# Tuning a Minibinder Against a MarR Family Regulator

A phenylalanine sits amid the helices of this binding site, with other aromatic and greasy side chains nearby and charged ones farther out. The target is a MarR family winged helix-turn-helix transcriptional regulator from Bacillaceae, and the binder was a three-helix protein of 65 residues. All structures and binding effects here were computed and would need confirming by experiment.

Target sequence: MSQDADMNVYEQLLISLKKVHRSSVDVMKQNAQELSPGQLFLLFMIYEHGKMKMTDIAHYFGITPGAATGIADKLEKQALIERGRDANDRRMVVISLSDKGLAYVLNQKKAHVKVFESIFGQFSEEELAATVHSLNKIYHALDQYQAEHSSD

Starting binder: MKTFDELIAEYVQLAKDSGDPEIYEDALETLAFLIMIYQQFDEKNRKLATALARLFIDEFIEENQ

Modelled complex:
């Protein structure tokens, strides 16, 4: 607390961004899920990639293909994923979200927005808008810096 | 710069190398929510989402050394 007050304003900004980001993740984790951490991780990975091979799942989890199959089996029994064949190699089994799995992911995203509404709902619209404006300015400056220092 | 997928793989490996199943499970849960945040950005803003995830992962590593 007092150590933060002794830092220059740029250090204070960096620490504040880290604290807000970390606290946001911690709040999401406190809203307990029906699925285990591994099942949840797999669903969001499949949503991000569209389809995944079992070997890719094993790679990202740092586990054997057999253990990865076990996690996938549990989600398949819950009808959250489907097994299919790769369009370019029909011998390759791929995993994708079912309609129910997609709905689960989308509902989780909506539920987390509602948690934030609950936390920040007593802030005035003006205060929230000012905060969003300030964060967008920070984001734009960082994005502009990255664009100016890219190798292209 | 590492892609978001490369950061995921790195974080999982570090958590697994700890030898503690609770750290591993916590890492998987943390990553699920970092992915959820990343997915809320449109495509052109995902570099920023990756940079934010990197800050979180680096802080986690520092705290667990």
């Amino acid at each position: 607390m007092s150590q933060d007050a002794d830092m220059n304003v740029y250090e204070q900004l960096l620490i504040s961004l880290k604290k807000v980001h970390r606290s946001s993740v911690d709040v999401m984790k406190q809203n307990a899920q029906e699925l285990s951490p591994g099942q949840l991780f797999l669903l969001f990975m499949i949503y991000e990639h569209g389809k995944m091979k079992m070997t890719d799942i094993a790679h990202y989890f740092g586990i054997t293909p057999g253990a990865a199959t076990g996690i996938a089996d549990k989600l398949e029994k819950q009808a959250l994923i489907e097994r299919g064949r790769d369009a370019n190699d029909r011998r390759m089994v791929v995993i994708s979200l079912s309609d129910k799995g997609l709905a689960y992911v989308l509902n989780q995203k909506k539920a987390h927005v509602k948690v934030f509404e609950s936390i920040f709902g007593q802030f005035s619209e003006e205060e929230l808008a000012a905060t969003v404006h300030s964060l967008n300015k920070i984001y734009h400056a960082l994005d502009q810096y990255q664009a100016e220092h890219s190798s292209d | 710069m590492k892609t978001f997928d490369e950061l995921i793989a790195e974080y999982v490996q570090l958590a697994k190398d700890s030898g503690d199943p609770e750290i591993y499970e916590d890492a998987l849960e943390t990553l699920a929510f970092l992915i959820m945040i990343y997915q809320q950005f449109d495509e052109k803003n995902r570099k920023l989402a990756t940079a934010l995830a990197r800050l979180f992962i680096d802080e986690f590593i520092e705290e667990n050394q």

Each mutant was made from the current lead, the best design so far, and compared with it. Residues belong to the binder unless marked as the target's.

## 1. p.Val12Ser

Val12, in helix 1, rested against target Phe41 and Phe61. The edit was expected to weaken the complex, and no reliable pose emerged. In this background, a small polar side chain probably could not make up for valine's contact with the rings.

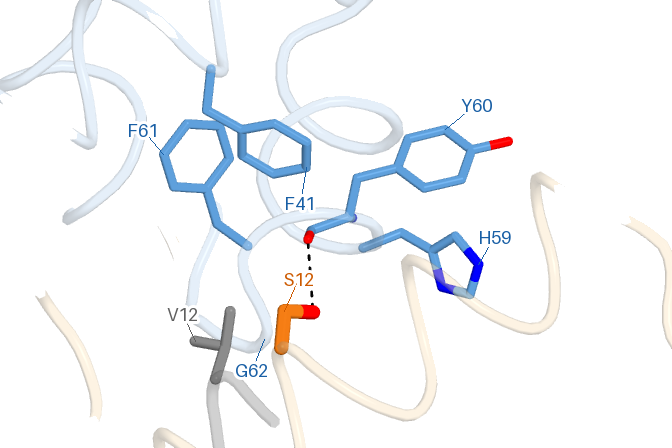
Close-up of p.Val12Ser near target Phe41, Tyr60 and Phe61, with the old side chain gray, the new one orange and target residues blue. Dashes in these pictures mark polar contacts in a single prediction; the description keeps to bonds found in a majority of the models.

## 2. p.Met36Asn

Met36, in helix 2, lay against target Phe44, Lys109 and His112. Owing to this edit, the modelled complex weakened greatly and had no dependable arrangement. Asparagine is short and polar, likely a poor match for a recess lined by rings and a lysine's hydrocarbon stem.

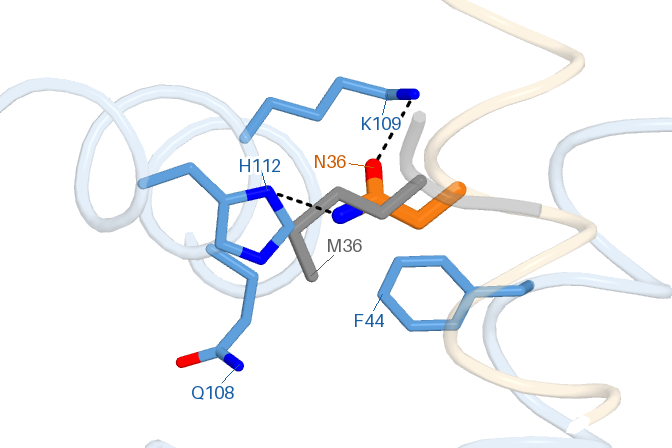
The p.Met36Asn edit with target Phe44, Lys109 and His112.

## 3. p.Leu28Arg/p.Ile37Met/p.Gln39Glu

Along helix 2, Leu28 touched target Pro37, Phe41 and Phe61, Ile37 met target Met28, and Gln39 hydrogen-bonded to target Glu48 and the Phe44 backbone. These changes sharply decreased predicted affinity, leaving the placement uncertain. Arginine among nonpolar rings, or glutamate beside another glutamate, could each have been responsible.

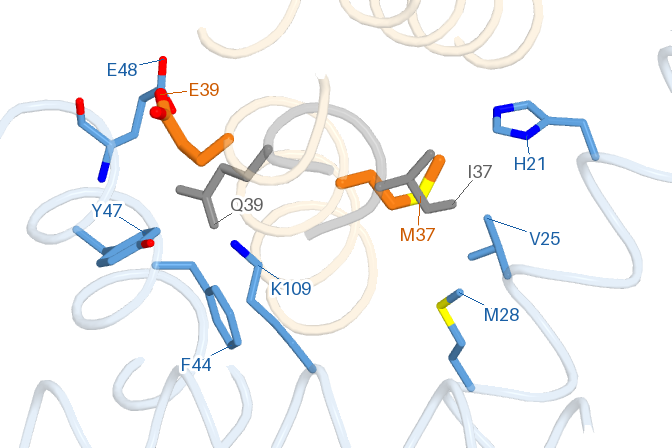
The p.Gln39Glu and p.Ile37Met edits, laid onto the earlier pose, near target Met28, Phe44 and Glu48.

## 4. p.Ala32Arg/p.Leu52Tyr/p.Glu59Asn

Ala32 faced target Leu40. In helix 3, Leu52 touched target His21, and Glu59 formed a salt bridge with target Arg22. According to the prediction, the mutant was much worse at holding the target, with no trustworthy pose. Arginine may not have fitted alanine's space, though giving up Glu59's charge could also have mattered.

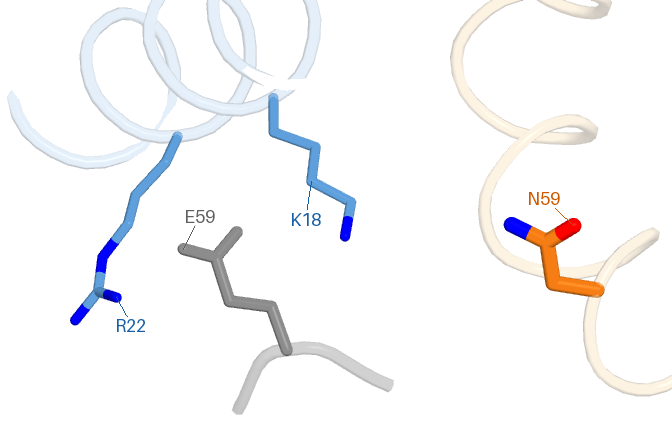
The p.Glu59Asn edit, laid onto the earlier pose, with target Lys18 and Arg22.

## 5. p.Val12Ser/p.Ile35Thr/p.Ala53Leu

Val12 contacted target Phe41 and Phe61, Ile35 lay on target Phe41, Phe44 and Met45, and Ala53 grazed target His21. Carrying these edits, the binder was predicted to bind about as well as the current lead, which stayed in place.

The pose shifted, and Ser12 hydrogen-bonded to the backbone of target Tyr60 and Gly62. Thr35 kept target Phe44 and Met45, while Leu53 found no steady partner. The new bonds may have offset lost packing, suggesting that serine's cost depended on its surroundings.

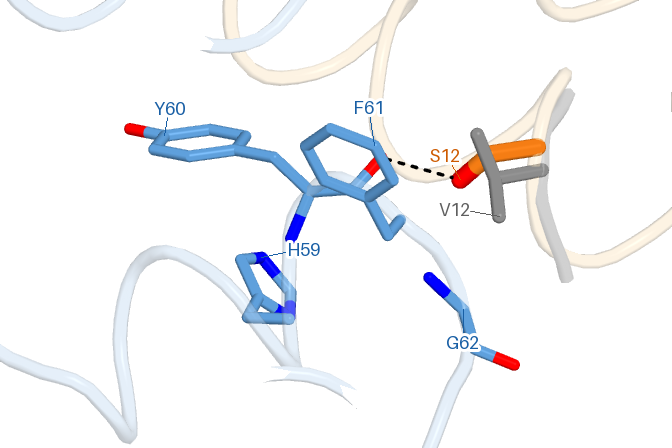
The p.Val12Ser edit, with the old binder laid onto the new pose, near target Tyr60, Phe61 and Gly62.

## 6. p.Lys16Gln/p.Ala32Phe/p.Phe56Leu

Lys16 touched target Gly62, Ala32 met target Leu40, and Phe56 covered target His21, Arg22 and Val25. The edits were expected to weaken the complex severely, and the binder could not be placed with confidence. Crowding at position 32 was again plausible, as was reduced coverage at 56.

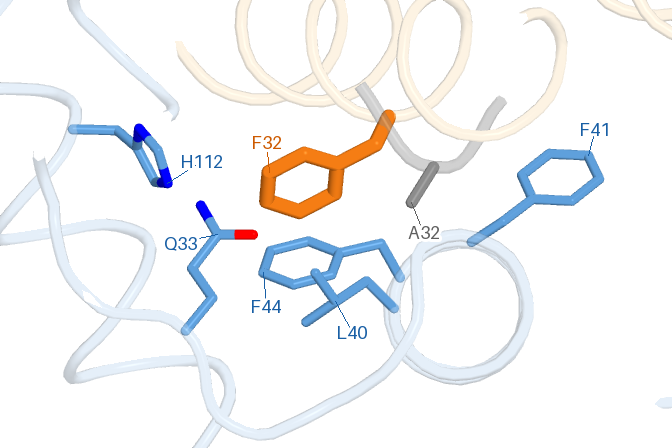
The p.Ala32Phe edit among target Leu40, Phe41 and Phe44.

## 7. p.Ile8Leu/p.Leu28Ala/p.Glu29Ile

Ile8 sat against target Phe41 and Met45, Leu28 against target Pro37, Phe41 and Phe61, and Glu29 against target Lys29 and Pro37. With these edits, the computed complex became far weaker and its geometry unclear. Alanine may have left a hollow at 28, while isoleucine removed an acid beside the target's lysine.

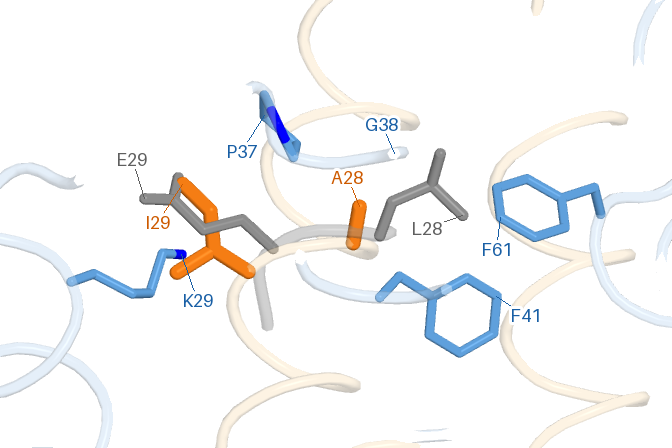
The p.Glu29Ile and p.Leu28Ala edits, laid onto the earlier pose, near target Lys29, Pro37 and Phe41.

## 8. p.Tyr24Arg/p.Ile35Val/p.Ile37Phe

Tyr24 hydrogen-bonded to the backbone of target Phe61, Ile35 touched target Phe41, Phe44 and Met45, and Ile37 met target Met28. The changes decreased predicted affinity, and no convincing pose resulted. Losing tyrosine's hydroxyl or forcing a ring into position 37 might explain this.

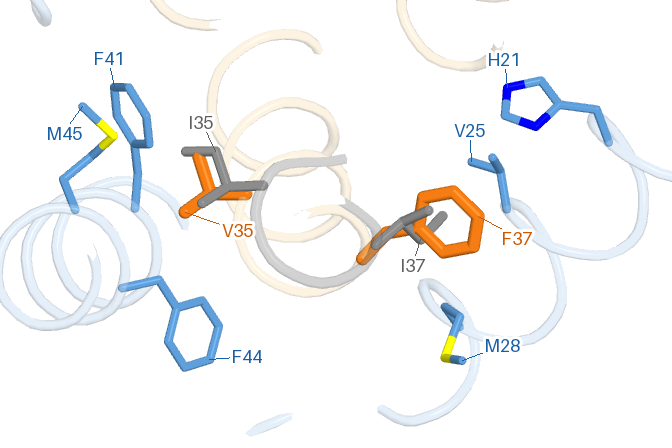
The p.Ile35Val and p.Ile37Phe edits near target Met28, Phe41, Phe44 and Met45.

## 9. p.Leu31Gln/p.Leu34Phe/p.Ile35Asn

Leu31 and Ile35 both leaned on target Phe41, while Leu34 only brushed target His21 and Val25. The prediction made this mutant far worse at holding the target, with its position unresolved. Polar amides were probably poor company for the phenylalanine, although the added bulk at 34 could have contributed.

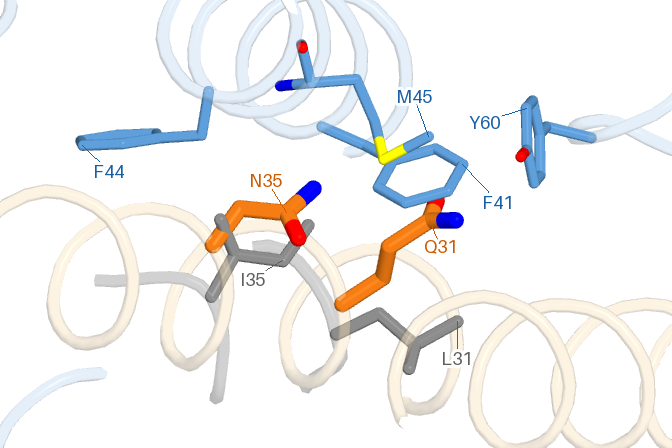
The p.Ile35Asn and p.Leu31Gln edits, laid onto the earlier pose, near target Phe41, Phe44 and Met45.

## 10. p.Glu25Asp/p.Ile35Thr/p.Ile37Met

Glu25 skimmed target Pro37 and Gly38, Ile35 lay on target Phe41, Phe44 and Met45, and Ile37 touched target Met28. Carrying these edits, the binder was predicted to be much weaker than the current lead and lacked a credible pose. Thr35 had been tolerated in mutant 5, so suspicion fell more on the other edits or their combination.

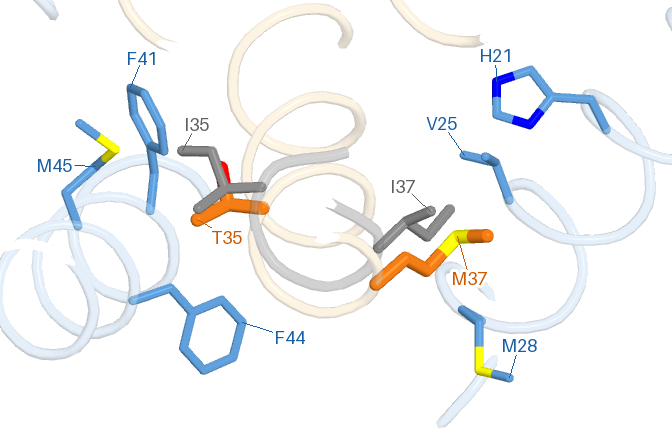
The p.Ile35Thr and p.Ile37Met edits near target Met28, Phe41 and Phe44.

## 11. p.Glu29Pro

Glu29, within helix 2, contacted target Lys29 and Pro37. The edit was expected to weaken the complex greatly, and no firm pose was found. Proline lacks the backbone hydrogen that a helix needs, so it may have distorted the main binding helix as well as removing a useful charge.

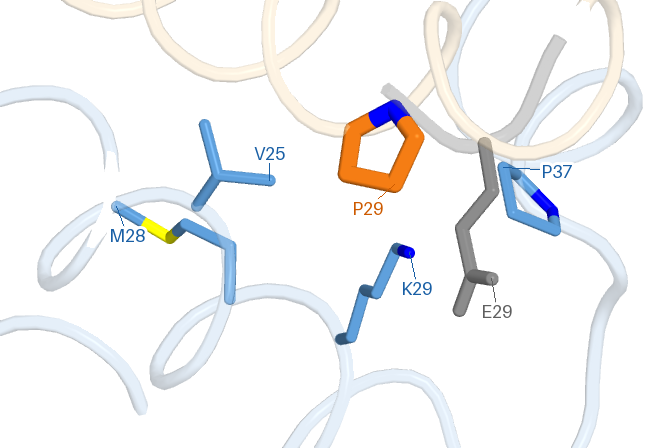
The p.Glu29Pro edit beside target Lys29 and Pro37.

## 12. p.Phe33Tyr/p.Ile35Thr/p.Gln40Leu

Phe33 touched target Met28, Lys29 and His112, Ile35 lay on target Phe41, Phe44 and Met45, and Gln40 hardly reached target Lys109. Owing to these edits, the modelled complex strengthened, and this mutant became the current lead.

Tyr33 kept the old contacts and added target Leu40, while the binder's new Leu40 reached target Val113. Thr35 retained only target Phe44, and Gln39 gained a hydrogen bond to target Lys109. Wider nonpolar contact near the end of helix 2 may have outweighed the losses, but no edit could be credited alone.

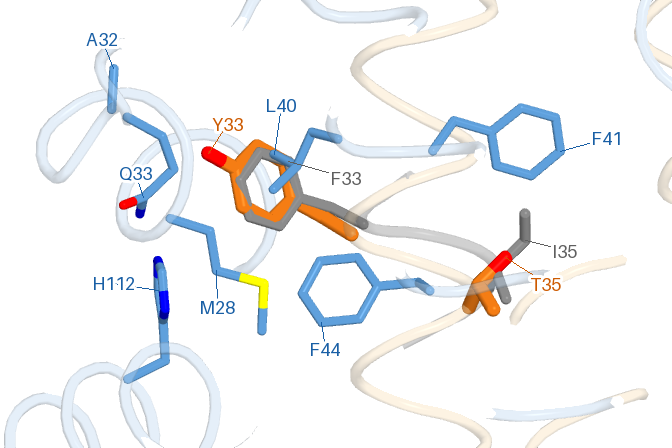
The p.Phe33Tyr and p.Ile35Thr edits near target Met28, Leu40, Phe44 and His112.

## 13. p.Ala9Val

Ala9, in helix 1, made only glancing contact with target His59. The change increased predicted affinity and was carried into the current lead. Val9 settled against target His59 and Tyr60, so its extra methyl groups probably filled a gap beside the rings.

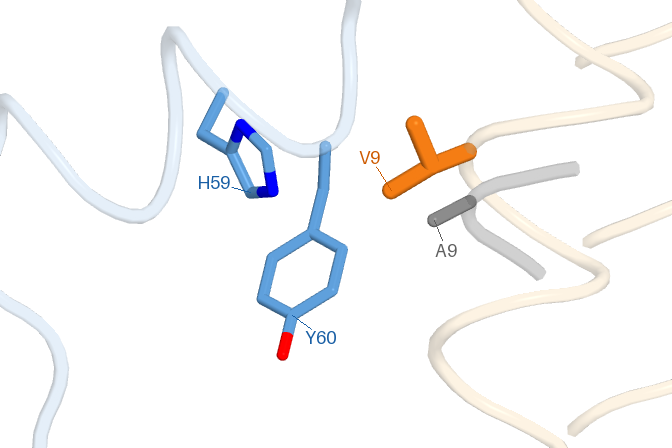
The p.Ala9Val edit with target His59 and Tyr60.

## 14. p.Val12Ser/p.Met36Phe/p.Gln39Ala

Val12 now touched only target Phe61. Met36 contacted target Met28, Phe44, Lys109 and His112, and Gln39 hydrogen-bonded to target Glu48, Lys109 and the Phe44 backbone. According to the prediction, the mutant was better at holding the target, and it became the current lead.

In a shifted pose, Ser12 bonded to the backbone of target Tyr60, and Phe36 nestled among target Phe44, Gln108, Lys109 and His112. Ala39 gave up the hydrogen bonds but stayed against target Tyr47 and Glu48, while Glu29 gained a salt bridge to target Lys29. The ring plausibly suited the recess, and serine may have cost less because valine had already left target Phe41. Their separate shares remained unknown.

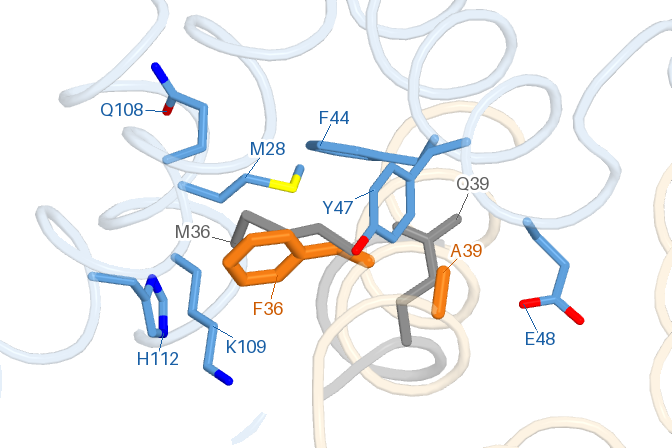
The p.Met36Phe and p.Gln39Ala edits near target Phe44, Tyr47, Glu48 and His112.

## 15. p.Gln13Phe/p.Ala39Leu/p.Phe41Met

Gln13 grazed target Gly62, Ala39 met target Tyr47 and Glu48, and the binder's loop residue Phe41 lay on target Lys109 and Val113. Carrying these edits, the binder was predicted to be weaker than the current lead.

Phe13 rested on target Gly62 and Leu39 added target Phe44, but Met41 had no stable contact, and Leu40 lost target Tyr47 and Val105. The added bulk apparently failed to repay the looser fit around the loop.

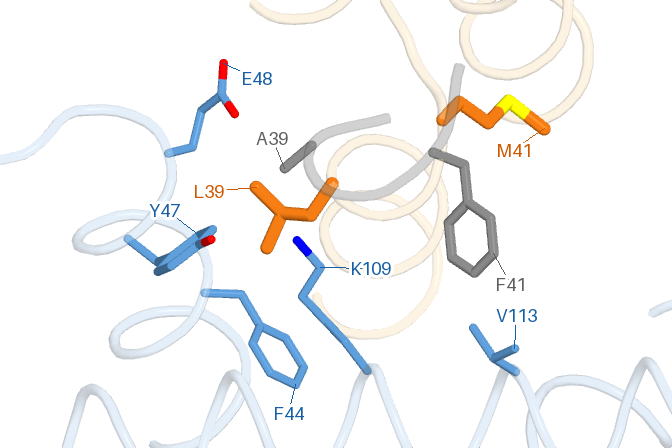
The p.Ala39Leu and p.Phe41Met edits near target Phe44, Tyr47, Lys109 and Val113.

## 16. p.Ala32Glu/p.Lys47Ser/p.Arg54Lys

Ala32 sat against target Met28, Leu40 and Phe41. In helix 3, Lys47 touched target Tyr139 and Arg54 touched target Gln146. The edits were expected to weaken the complex substantially.

Glu32 lodged among target Pro37, Leu40, Phe41 and Phe44, while Ser47 and Lys54 barely reached the target. Burying a charge was probably costly, and the looser helix 3 contacts may have added to the penalty.

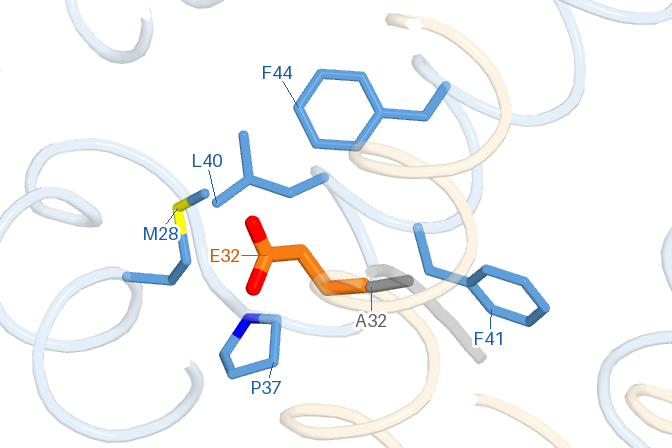
The p.Ala32Glu edit among target Pro37, Leu40, Phe41 and Phe44.

## 17. p.Gln13Asn/p.Leu28Tyr/p.Lys47Thr

Gln13 brushed target Gly62, Leu28 lay on target Pro37, Phe41 and Phe61, and Lys47 met target Tyr139. With these edits, the computed complex weakened greatly.

Asn13 remained marginal, and Thr47 added target Asp143. Tyr28 added target Gly38 and bonded to the Phe61 backbone, but Tyr24 lost its own bond there, and Asp5 came close to the like-charged target Glu48. The larger ring may have disturbed its neighbours, though the contacts did not fully explain so large a drop.

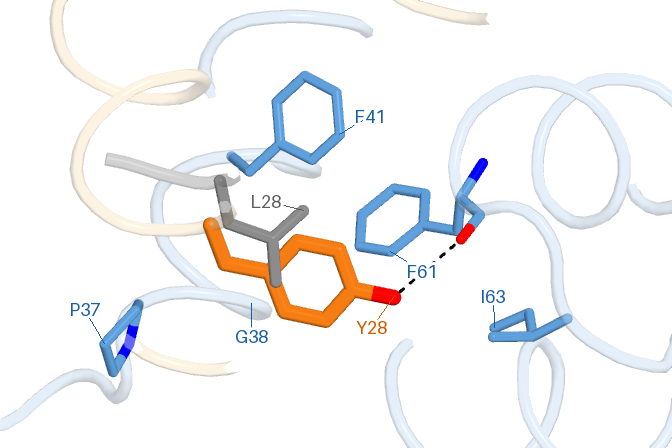
The p.Leu28Tyr edit near target Pro37, Gly38, Phe41 and Phe61.

## The final design

Mutant 14 was the overall best, with a confidently modelled interface and far better predicted binding than the start. It carried p.Ala9Val/p.Val12Ser/p.Phe33Tyr/p.Ile35Thr/p.Met36Phe/p.Gln39Ala/p.Gln40Leu.

Final binder: MKTFDELIVEYSQLAKDSGDPEIYEDALETLAYLTFIYALFDEKNRKLATALARLFIDEFIEENQ

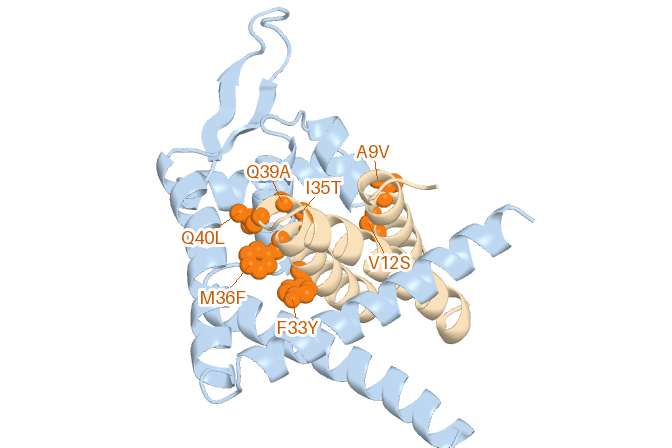
The whole final complex, with the target pale blue, the binder pale orange and side chains that differ from the start as orange spheres.

## What this target wants

The predictions favored a close, largely nonpolar fit along helix 2, with Leu28, Leu31 and a small Ala32 around target Phe41. Every mutant that changed 28 or 32 fared far worse, and every one that changed Ile37 also lost ground, though always alongside other edits. Position 36 suited a large hydrophobic side chain facing target Phe44 and His112. The favored design also had an aromatic at 33, threonine at 35, alanine at 39, leucine at 40 and phenylalanine in the loop at 41.

In helix 1, valine at 9 against target His59 and Tyr60 was the only gain traced to a single edit. Serine at 12 was acceptable only with other changes, in poses where it bonded to the target backbone. At the rim, the final model paired Glu29 with target Arg22 and Lys29, and Glu59 and Glu63 with target Lys18.

The predictions argued against proline within helix 2, a short polar residue at 36, and charge or extra bulk at 28 and 32. They favored modestly filling gaps while preserving the neighbouring contacts.